# Swaps in a nanobody against a DUF4352 protein

The target is a DUF4352 domain-containing protein from Actinomycetota, possibly a single domain of it.

Target sequence: MADGYSGPVRILDTNGILLTVGTVDLTPEEGGSWGGKLRVFDNTGVAGKALRVGLVIPDGPTVTAQLDPHSVDGEFAISEVFGVGPAPF

Starting nanobody, numbered sequentially: QVQLVESGGGSVQAGGSLRLSCAASGNVLRVVMMGWFRQGPGKEREGVASIAVGGTVTYYTDSVKGRFTISQDNAKNTIYLQMNSLKPEDTAMYFCAGARELRSGVGPESDYDYWGRGTQVTVSS

Predicted complex (target, then binder):
């Protein structure tokens, strides 16, 4: 079975500035791509926006992803994560 | 490993103020929520305040709202608890805690993955 990453991340803008923190569930996808879901508080600059971001994986690389809004769950916003470049796992 | 070290505890008369600090070190990128818990004599440990790392989202237990303020200095990986208008009921060992998951509210303690050793706060009448 392919590996992935589930856990905390920092989310950076394209200039490397911290936007917010969150948690992800990331898995490999068909064709060598990767992605999954990101959970952040819904009152953040990431929530509800389509954004290109850096994701800082603890003890791992910083990777690039495209975020698209997906849903809201209580005080949290869920975004879909579309990975750019190699997977961090 | 994430290490959490509290400081700033002490004794104060009712109505006084104290400021607690908690410095995080080690694998700090694993932590997305931090908070303060307290355990009074003969009581279970209870959540006091929590804050999202690098953000502005904060929570407080009802008994401290308007009196306590949680804050952070991200450059120092440190959170603070400013405690004003202290009451004898605030007497407790205060613990810093950190979590790998985002949480609404101040607890329960099972939501938190990393713990400091605590700092004593004693409020006399």
């Amino acid at each position: 079975m392919a590996d992935g990453y589930s856990g905390p991340v920092r989310i950076l803008d394209t200039n490397g500035i911290l936007l917010t923190v969150g948690t992800v569930d990331l898995t490999p996808e068909e064709g060598g791509s990767w992605g999954g879901k990101l959970r952040v508080f819904d009152n953040t600059g990431v929530a509800g926006k389509a954004l290109r971001v850096g994701l800082v994986i603890p003890d791992g690389p910083t990777v690039t992803a495209q975020l698209d809004p997906h849903s809201v769950d209580g005080e949290f916003a869920i975004s879909e994560v579309f990975g750019v470049g190699p997977a961090p796992f | 490993q994430v290490q959490l070290v509290e400081s700033g505890g002490g004794s104060v008369q009712a109505g006084g103020s104290l400021r607690l600090s908690c410095a995080a070190s080690g694998n700090v990128l694993r932590v997305v929520m931090m908070g303060w818990f307290r355990q009074g004599p003969g009581k279970e440990r209870e959540g006091v305040a929590s804050i999202a790392v690098g953000g502005t989202v904060t929570y407080y237990t009802d008994s401290v709202k308007g009196r306590f303020t949680i804050s952070q200095d991200n450059a120092k990986n440190t959170i603070y608890l400013q405690m004003n208008s202290l009451k004898p009921e605030d007497t407790a060992m205060y613990f810093c805690a950190g979590a790998r998951e985002l949480r609404s509210g101040v607890g329960p303690e099972s939501d938190y993955d990393y713990w400091g050793r605590g700092t004593q706060v004693t409020v006399s009448s």

All structures and binding outcomes here are computed predictions, and none has been measured.

## Round 1: R30N, V32F, G54D, Y59R

Will the target be bound less tightly after these swaps?

Prediction: Yes, far less tightly than by the starting design.

No reliable bound structure emerges. The swaps remove Arg30's salt bridge to target Asp59, enlarge Val32 against target Pro8 and Val21, add charge near target Leu18, and take Tyr59's ring off target Phe41. Any could be responsible.

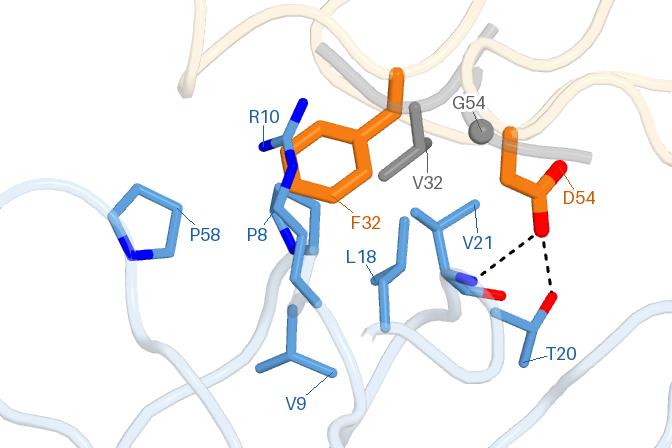
V32F and G54D near target Pro8, Leu18 and Val21, with old side chains gray, new ones orange and target residues blue. The close-ups each come from a single predicted structure, whose polar contacts are dashed; the text goes by what most predictions agree on, which may be fewer bonds.

## Round 2: L29F, L102F

How does predicted affinity change with L29F and L102F?

Prediction: It falls sharply.

Binder Leu29 lies against target Arg10 and Pro58, and Leu102 against target Gly22, Val40, Phe41 and Phe76. The variant cannot be placed confidently, perhaps because rigid rings fit poorly there.

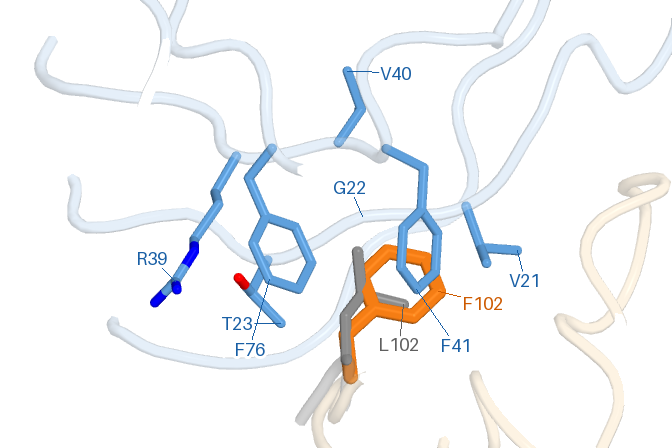
L102F beside target Gly22, Val40, Phe41 and Phe76.

## Round 3: V53L, L102F

Does the V53L, L102F variant gain or lose affinity?

Prediction: It loses a great deal.

Again the binding mode is unresolved. Binder Val53 only grazes target Arg10 and Val21, so suspicion falls on the repeated L102F.

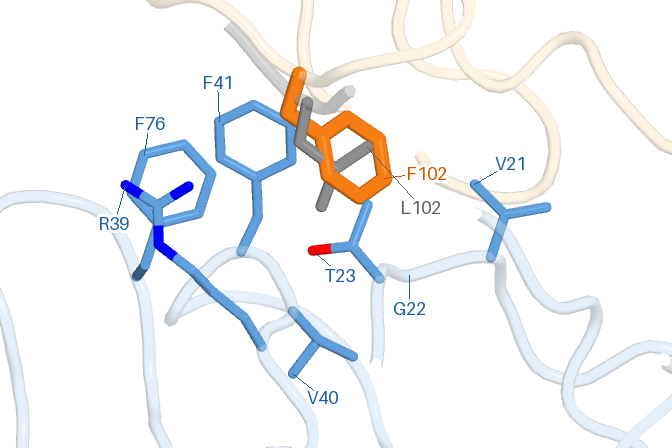
L102F with target Arg39, Phe41 and Phe76.

## Round 4: V32L, L102E

Would V32L with L102E be a step backward?

Prediction: Yes, modelled binding worsens greatly.

No convincing complex forms. Glutamate would bring charge among the target's Val40, Phe41 and Phe76, while leucine may crowd its Pro8 and Val21.

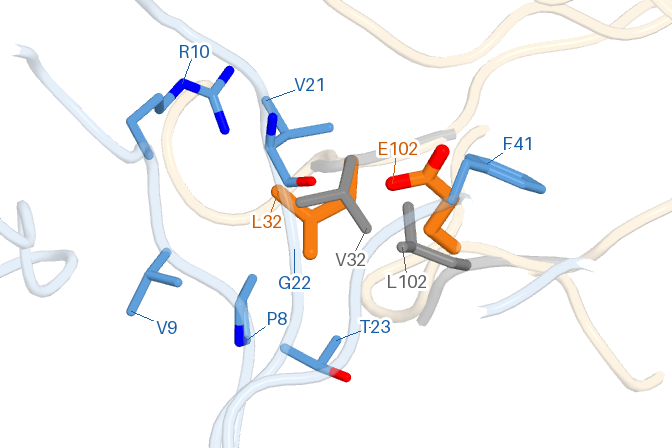
L102E and V32L, overlaid on the earlier pose, near target Pro8, Val21 and Phe41.

## Round 5: R30P, Y59F

Does the nanobody bind better with R30P and Y59F?

Prediction: Yes, better, and both swaps carry forward.

In CDR1, Pro30 keeps contact with target Pro58 but gives up the salt bridge to target Asp59, which binder Asn27 now hydrogen-bonds. In CDR2, Phe59 stays on target Phe41, shedding tyrosine's hydrogen bond to target Glu75. Those old polar links seem dispensable, and proline may stiffen its loop.

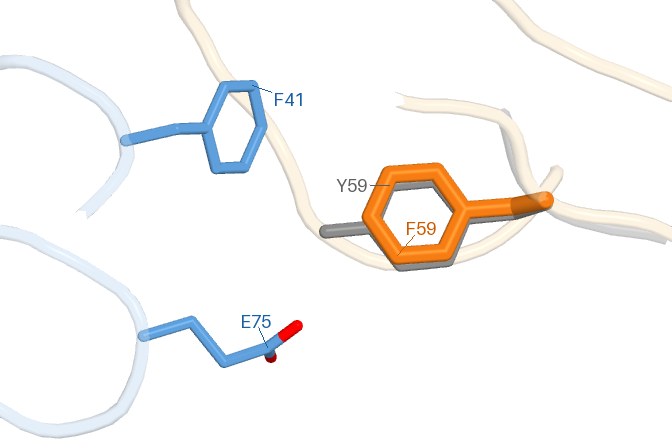
Y59F beside target Phe41 and Glu75.

## Round 6: P30K, S104D

Will the P30K, S104D variant bind worse than the best design so far?

Prediction: Yes, worse.

Binder Lys30 restores the salt bridge to target Asp59. However, Asp104 replaces serine's hydrogen bond to target Glu75 with a neighbouring negative charge, plausibly causing repulsion.

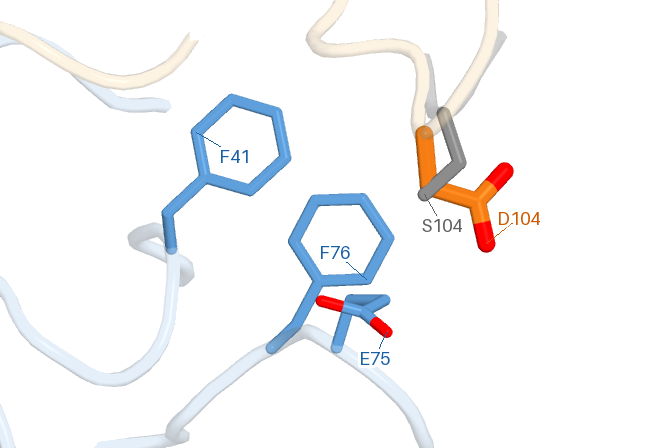
S104D beside target Glu75 and Phe76.

## Round 7: A52L, G54L

Will the target be held less tightly after A52L and G54L?

Prediction: No, more tightly, so both join the best design so far.

Binder Leu52 reaches target Val21 as well as Phe41. Leu54 rests on target Arg10 and Leu18, where glycine hardly made contact. The larger CDR2 side chains probably bury more nonpolar surface.

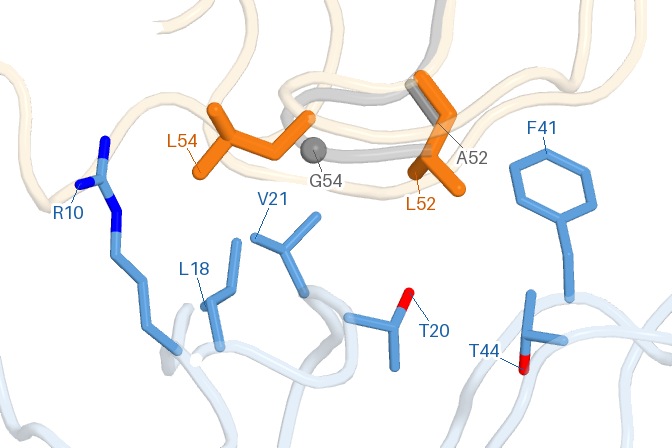
A52L and G54L against target Arg10, Leu18, Val21 and Phe41.

## Round 8: M33I, L102P

What happens to predicted affinity with M33I and L102P?

Prediction: It drops steeply.

Binder Ile33 only brushes target Phe41, which methionine pressed against, and Pro102 loses leucine's contact with target Val40. Both shorter side chains seem to loosen this hydrophobic patch.

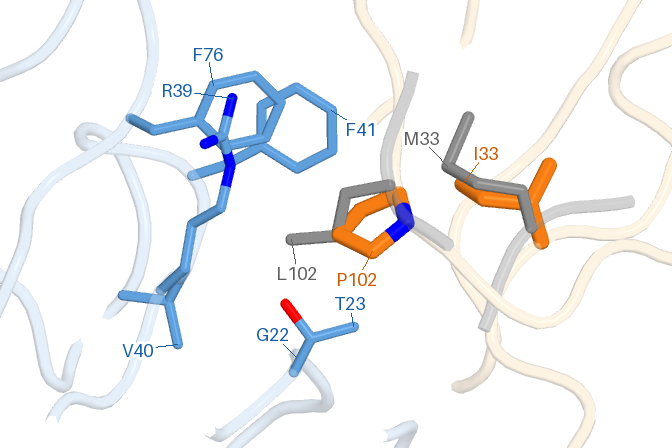
L102P and M33I around target Val40 and Phe41.

## Round 9: V32A, F59N

Is affinity gained or lost with V32A and F59N?

Prediction: Much is lost.

Binder Ala32 scarcely reaches valine's partners, target Pro8 and Val21, and Asn59 abandons target Phe41. Removing nonpolar bulk at both sites is the likely cost.

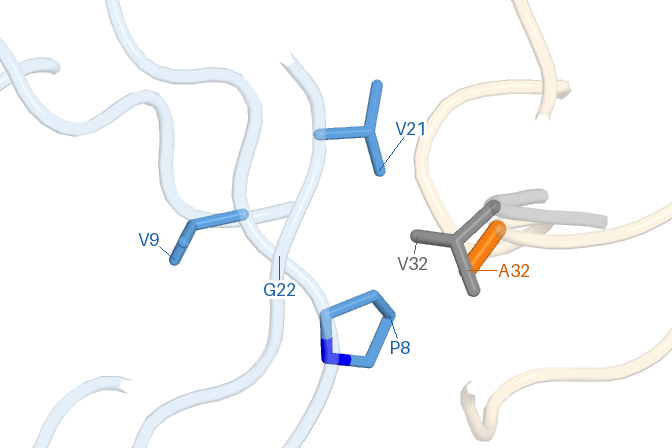
V32A opposite target Pro8 and Val21.

## Round 10: P30S, V32I, V57T, R103F

Would these swaps set the binder back?

Prediction: Yes, expected binding is far weaker.

Binder Ser30 eases off target Pro58, Thr57 stays on target Phe41, and Phe103 remains peripheral. Ile32 adds target Gly22, but binder Leu102 loses that contact and Met33 leaves target Phe41. Extra bulk at 32 may displace its neighbours.

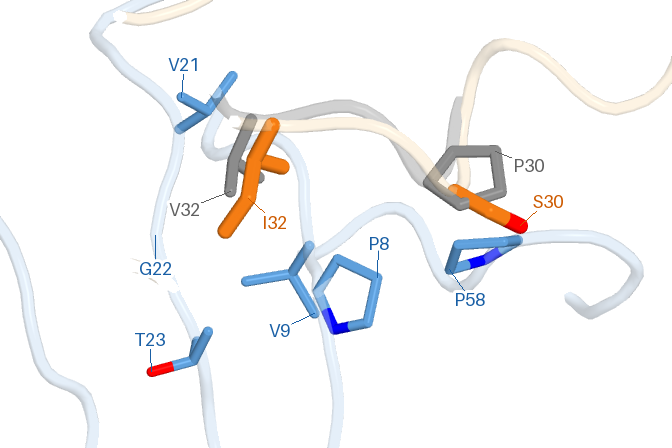
V32I and P30S near target Pro8, Gly22 and Pro58.

## Round 11: L29F, L52D

Do L29F and L52D improve binding?

Prediction: No, it becomes much worse.

Binder Phe29 trades target Arg10 and Pro58 for Val56. Asp52 loses target Val21 and sets a charge against target Phe41, where shedding water is probably costly.

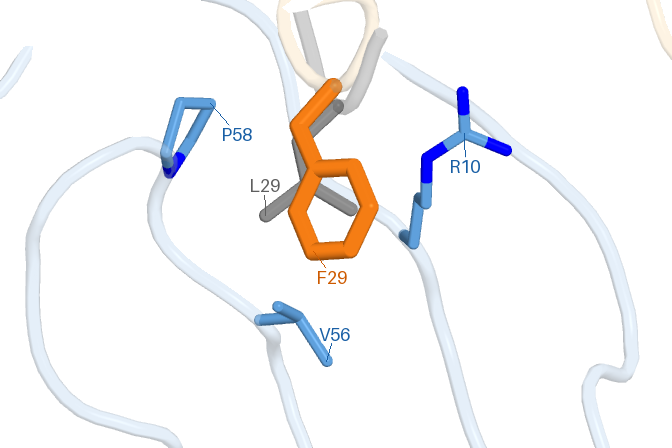
L29F near target Arg10, Val56 and Pro58.

## Round 12: L54V, E101L

Is the L54V, E101L variant going to bind worse?

Prediction: No, about equally, and neither swap is kept.

Binder Val54 holds target Leu18 while exchanging Arg10 for Thr20. Leu101, like glutamate in this model, merely skims target Thr23. Both positions appear to allow some latitude.

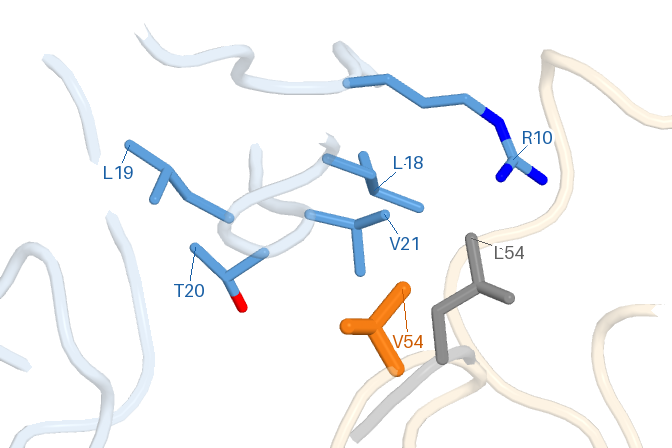
L54V near target Arg10, Leu18 and Thr20.

## Round 13: R100V, R103L

Will R100V and R103L loosen the grip on the target?

Prediction: Yes, greatly.

Binder Val100 still meets target Pro8, and Leu103 remains at the fringe of target Phe41 and Phe76. The contacts do not explain the drop.

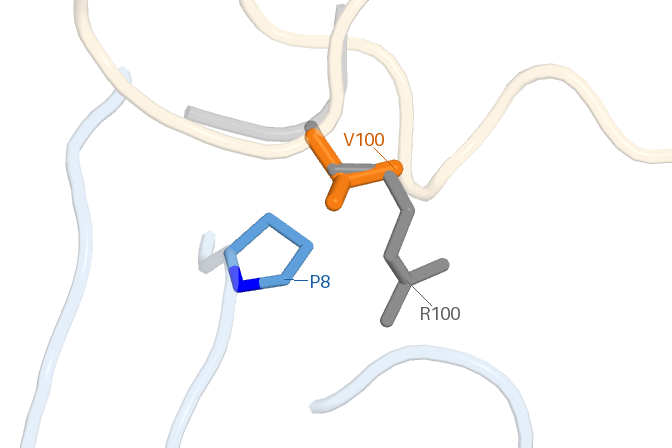
R100V beside target Pro8.

## Round 14: V57I, R103Y, G107A, E109A

How does predicted affinity respond to these swaps?

Prediction: It rises, and all four carry forward.

Binder Ile57, like valine, lies on target Phe41, perhaps covering more of it. In CDR3, Tyr103 stays marginal and positions 107 and 109 still lack lasting contacts, but Ser104 now meets target Phe76. The loop may have settled differently; no single swap can be credited.

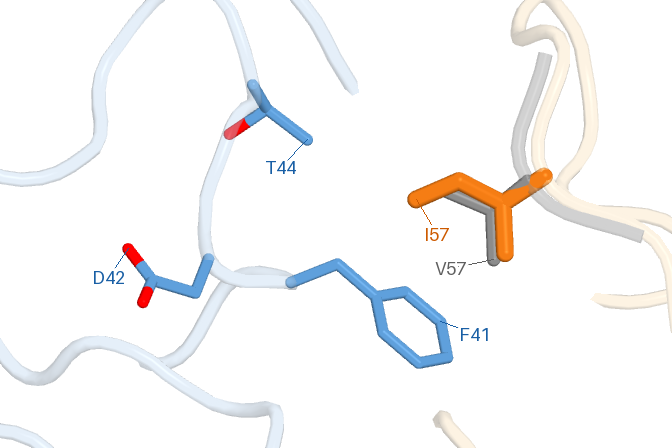
V57I near target Phe41, Asp42 and Thr44.

## Round 15: L52F, F59I, R100G, E101Q

Does this variant gain or lose affinity against the best design so far?

Prediction: It loses affinity.

Binder Phe52 keeps target Val21 and Phe41, but Ile59 leaves Phe41 and Gly100 nearly releases target Pro8. Gln101 forfeits the salt bridge to target Arg39 and hydrogen bond to target Thr23 that glutamate now makes. These losses may add up.

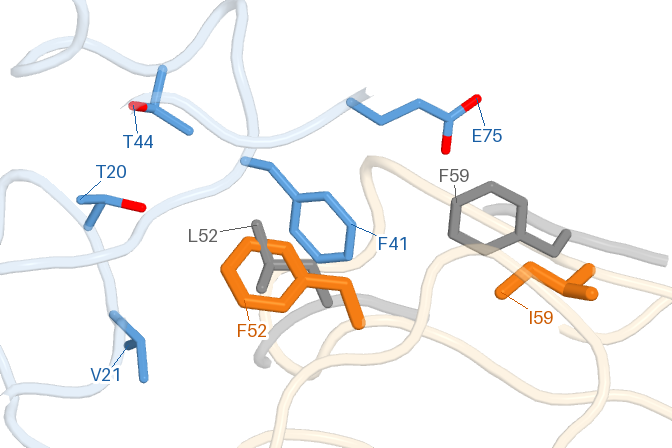
L52F and F59I near target Val21, Phe41 and Glu75.

## Round 16: L29Y, P30V

Would L29Y with P30V be a step backward?

Prediction: Yes, computed binding weakens.

Binder Tyr29 retains target Arg10, Val56 and Pro58, and Val30 retains Pro58. With the same partners, the cause is unclear; CDR1's shape or rigidity may matter.

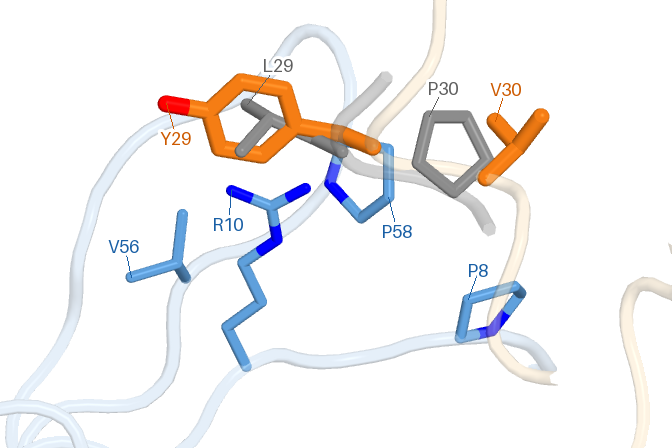
L29Y and P30V against target Arg10, Val56 and Pro58.

## Round 17: L29Y, L54E, E101Y, L102T

Does the nanobody bind better with these swaps?

Prediction: No, worse.

Binder Tyr29 keeps leucine's partners, Glu54 gains a salt bridge to target Arg10, and Tyr101 loses one to target Arg39. Thr102 hydrogen-bonds that arginine but gives up target Gly22, Val40 and Phe76. The new polar links apparently cannot repay the losses.

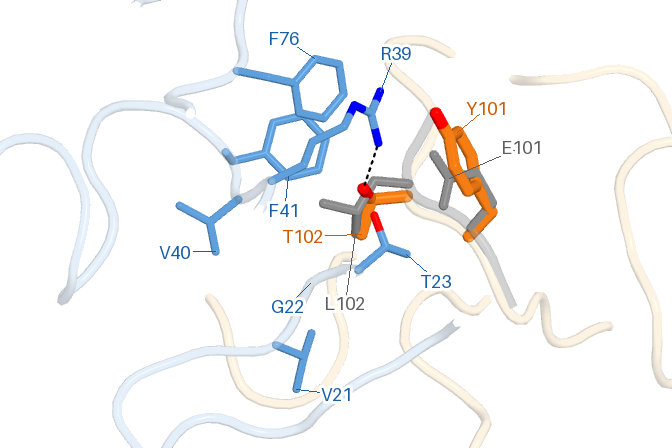
L102T and E101Y near target Thr23, Arg39 and Phe41.

## Round 18: L29D, L102G

Will the L29D, L102G variant bind worse?

Prediction: Yes, far worse.

No dependable pose is found. The swaps probably strip hydrophobic cover from two patches, target Val56 and Pro58, and target Val40, Phe41 and Phe76.

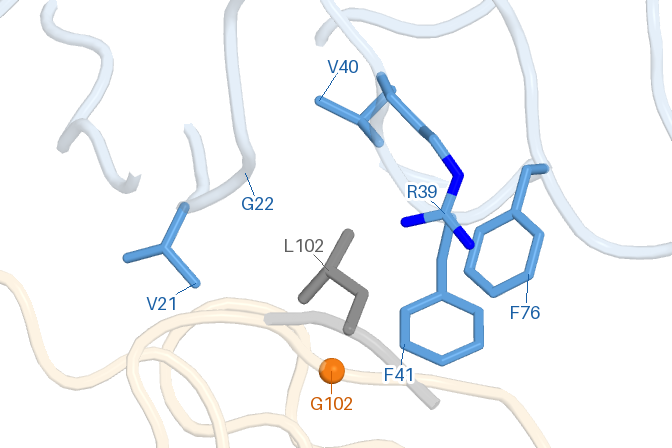
L102G, overlaid on the earlier pose, near target Val40, Phe41 and Phe76.

## Round 19: R100Y, L102K

Will the target be bound less tightly after R100Y and L102K?

Prediction: Yes, much less tightly.

The complex cannot be modelled confidently. Tyrosine replaces the arginine on target Pro8, while lysine would put positive charge in a nonpolar site near target Arg39, the likelier problem.

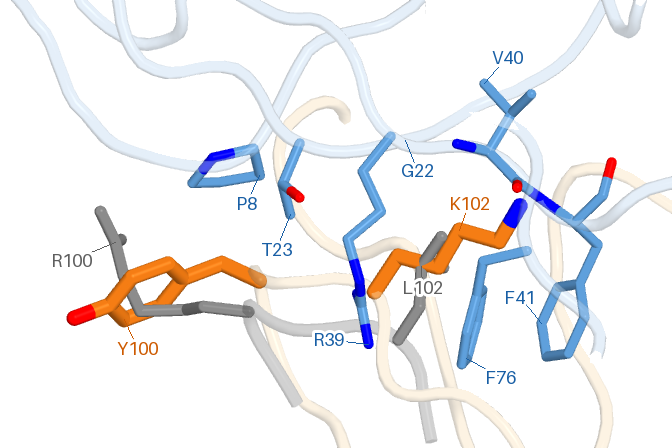
L102K and R100Y, overlaid on the earlier pose, near target Pro8, Arg39 and Phe41.

## The best design and what this target wants

The round 14 design is best overall, with a confidently modelled interface and far better predicted binding than the start. It carries R30P, A52L, G54L, V57I, Y59F, R103Y, G107A and E109A.

Final sequence: QVQLVESGGGSVQAGGSLRLSCAASGNVLPVVMMGWFRQGPGKEREGVASILVLGTITFYTDSVKGRFTISQDNAKNTIYLQMNSLKPEDTAMYFCAGARELYSGVAPASDYDYWGRGTQVTVSS

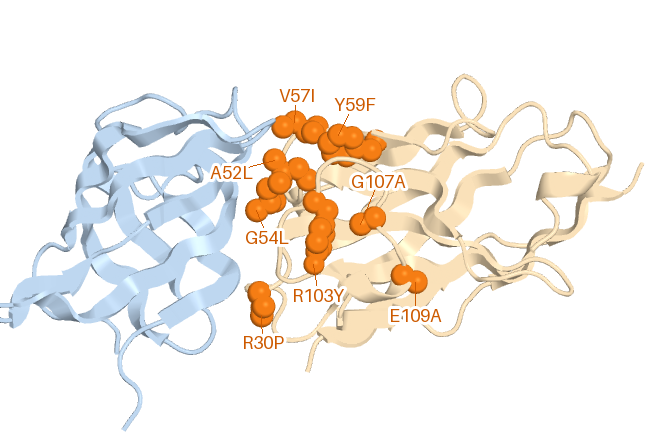
The final complex, target pale blue and binder pale orange, with changed side chains as orange spheres.

Because swaps always came in groups, preferences at single positions are inferences. The predictions favor surrounding target Phe41 with hydrophobic side chains: binder Met33, Leu52, Ile57, an aromatic Phe59 and Leu102. That last leucine also reaches target Gly22, Val40 and Phe76, and every variant replacing it fares worse.

Elsewhere they favor a valine-sized residue at binder position 32 against target Pro8 and Val21, Leu29 and Pro30 by target Pro58, and leucine or valine at 54 on target Leu18. Binder Arg100, on target Pro8, seems worth keeping. Polar support comes from binder Asn27, Glu101 and Ser104, paired with target Asp59, Arg39 and Glu75 respectively, though Glu101 appears replaceable in an earlier design.

The predictions discourage rings at binder positions 29 and 102, resizing 32, charge at 52 or 102, an acid facing target Glu75, and trading close hydrophobic packing for extra polar bonds.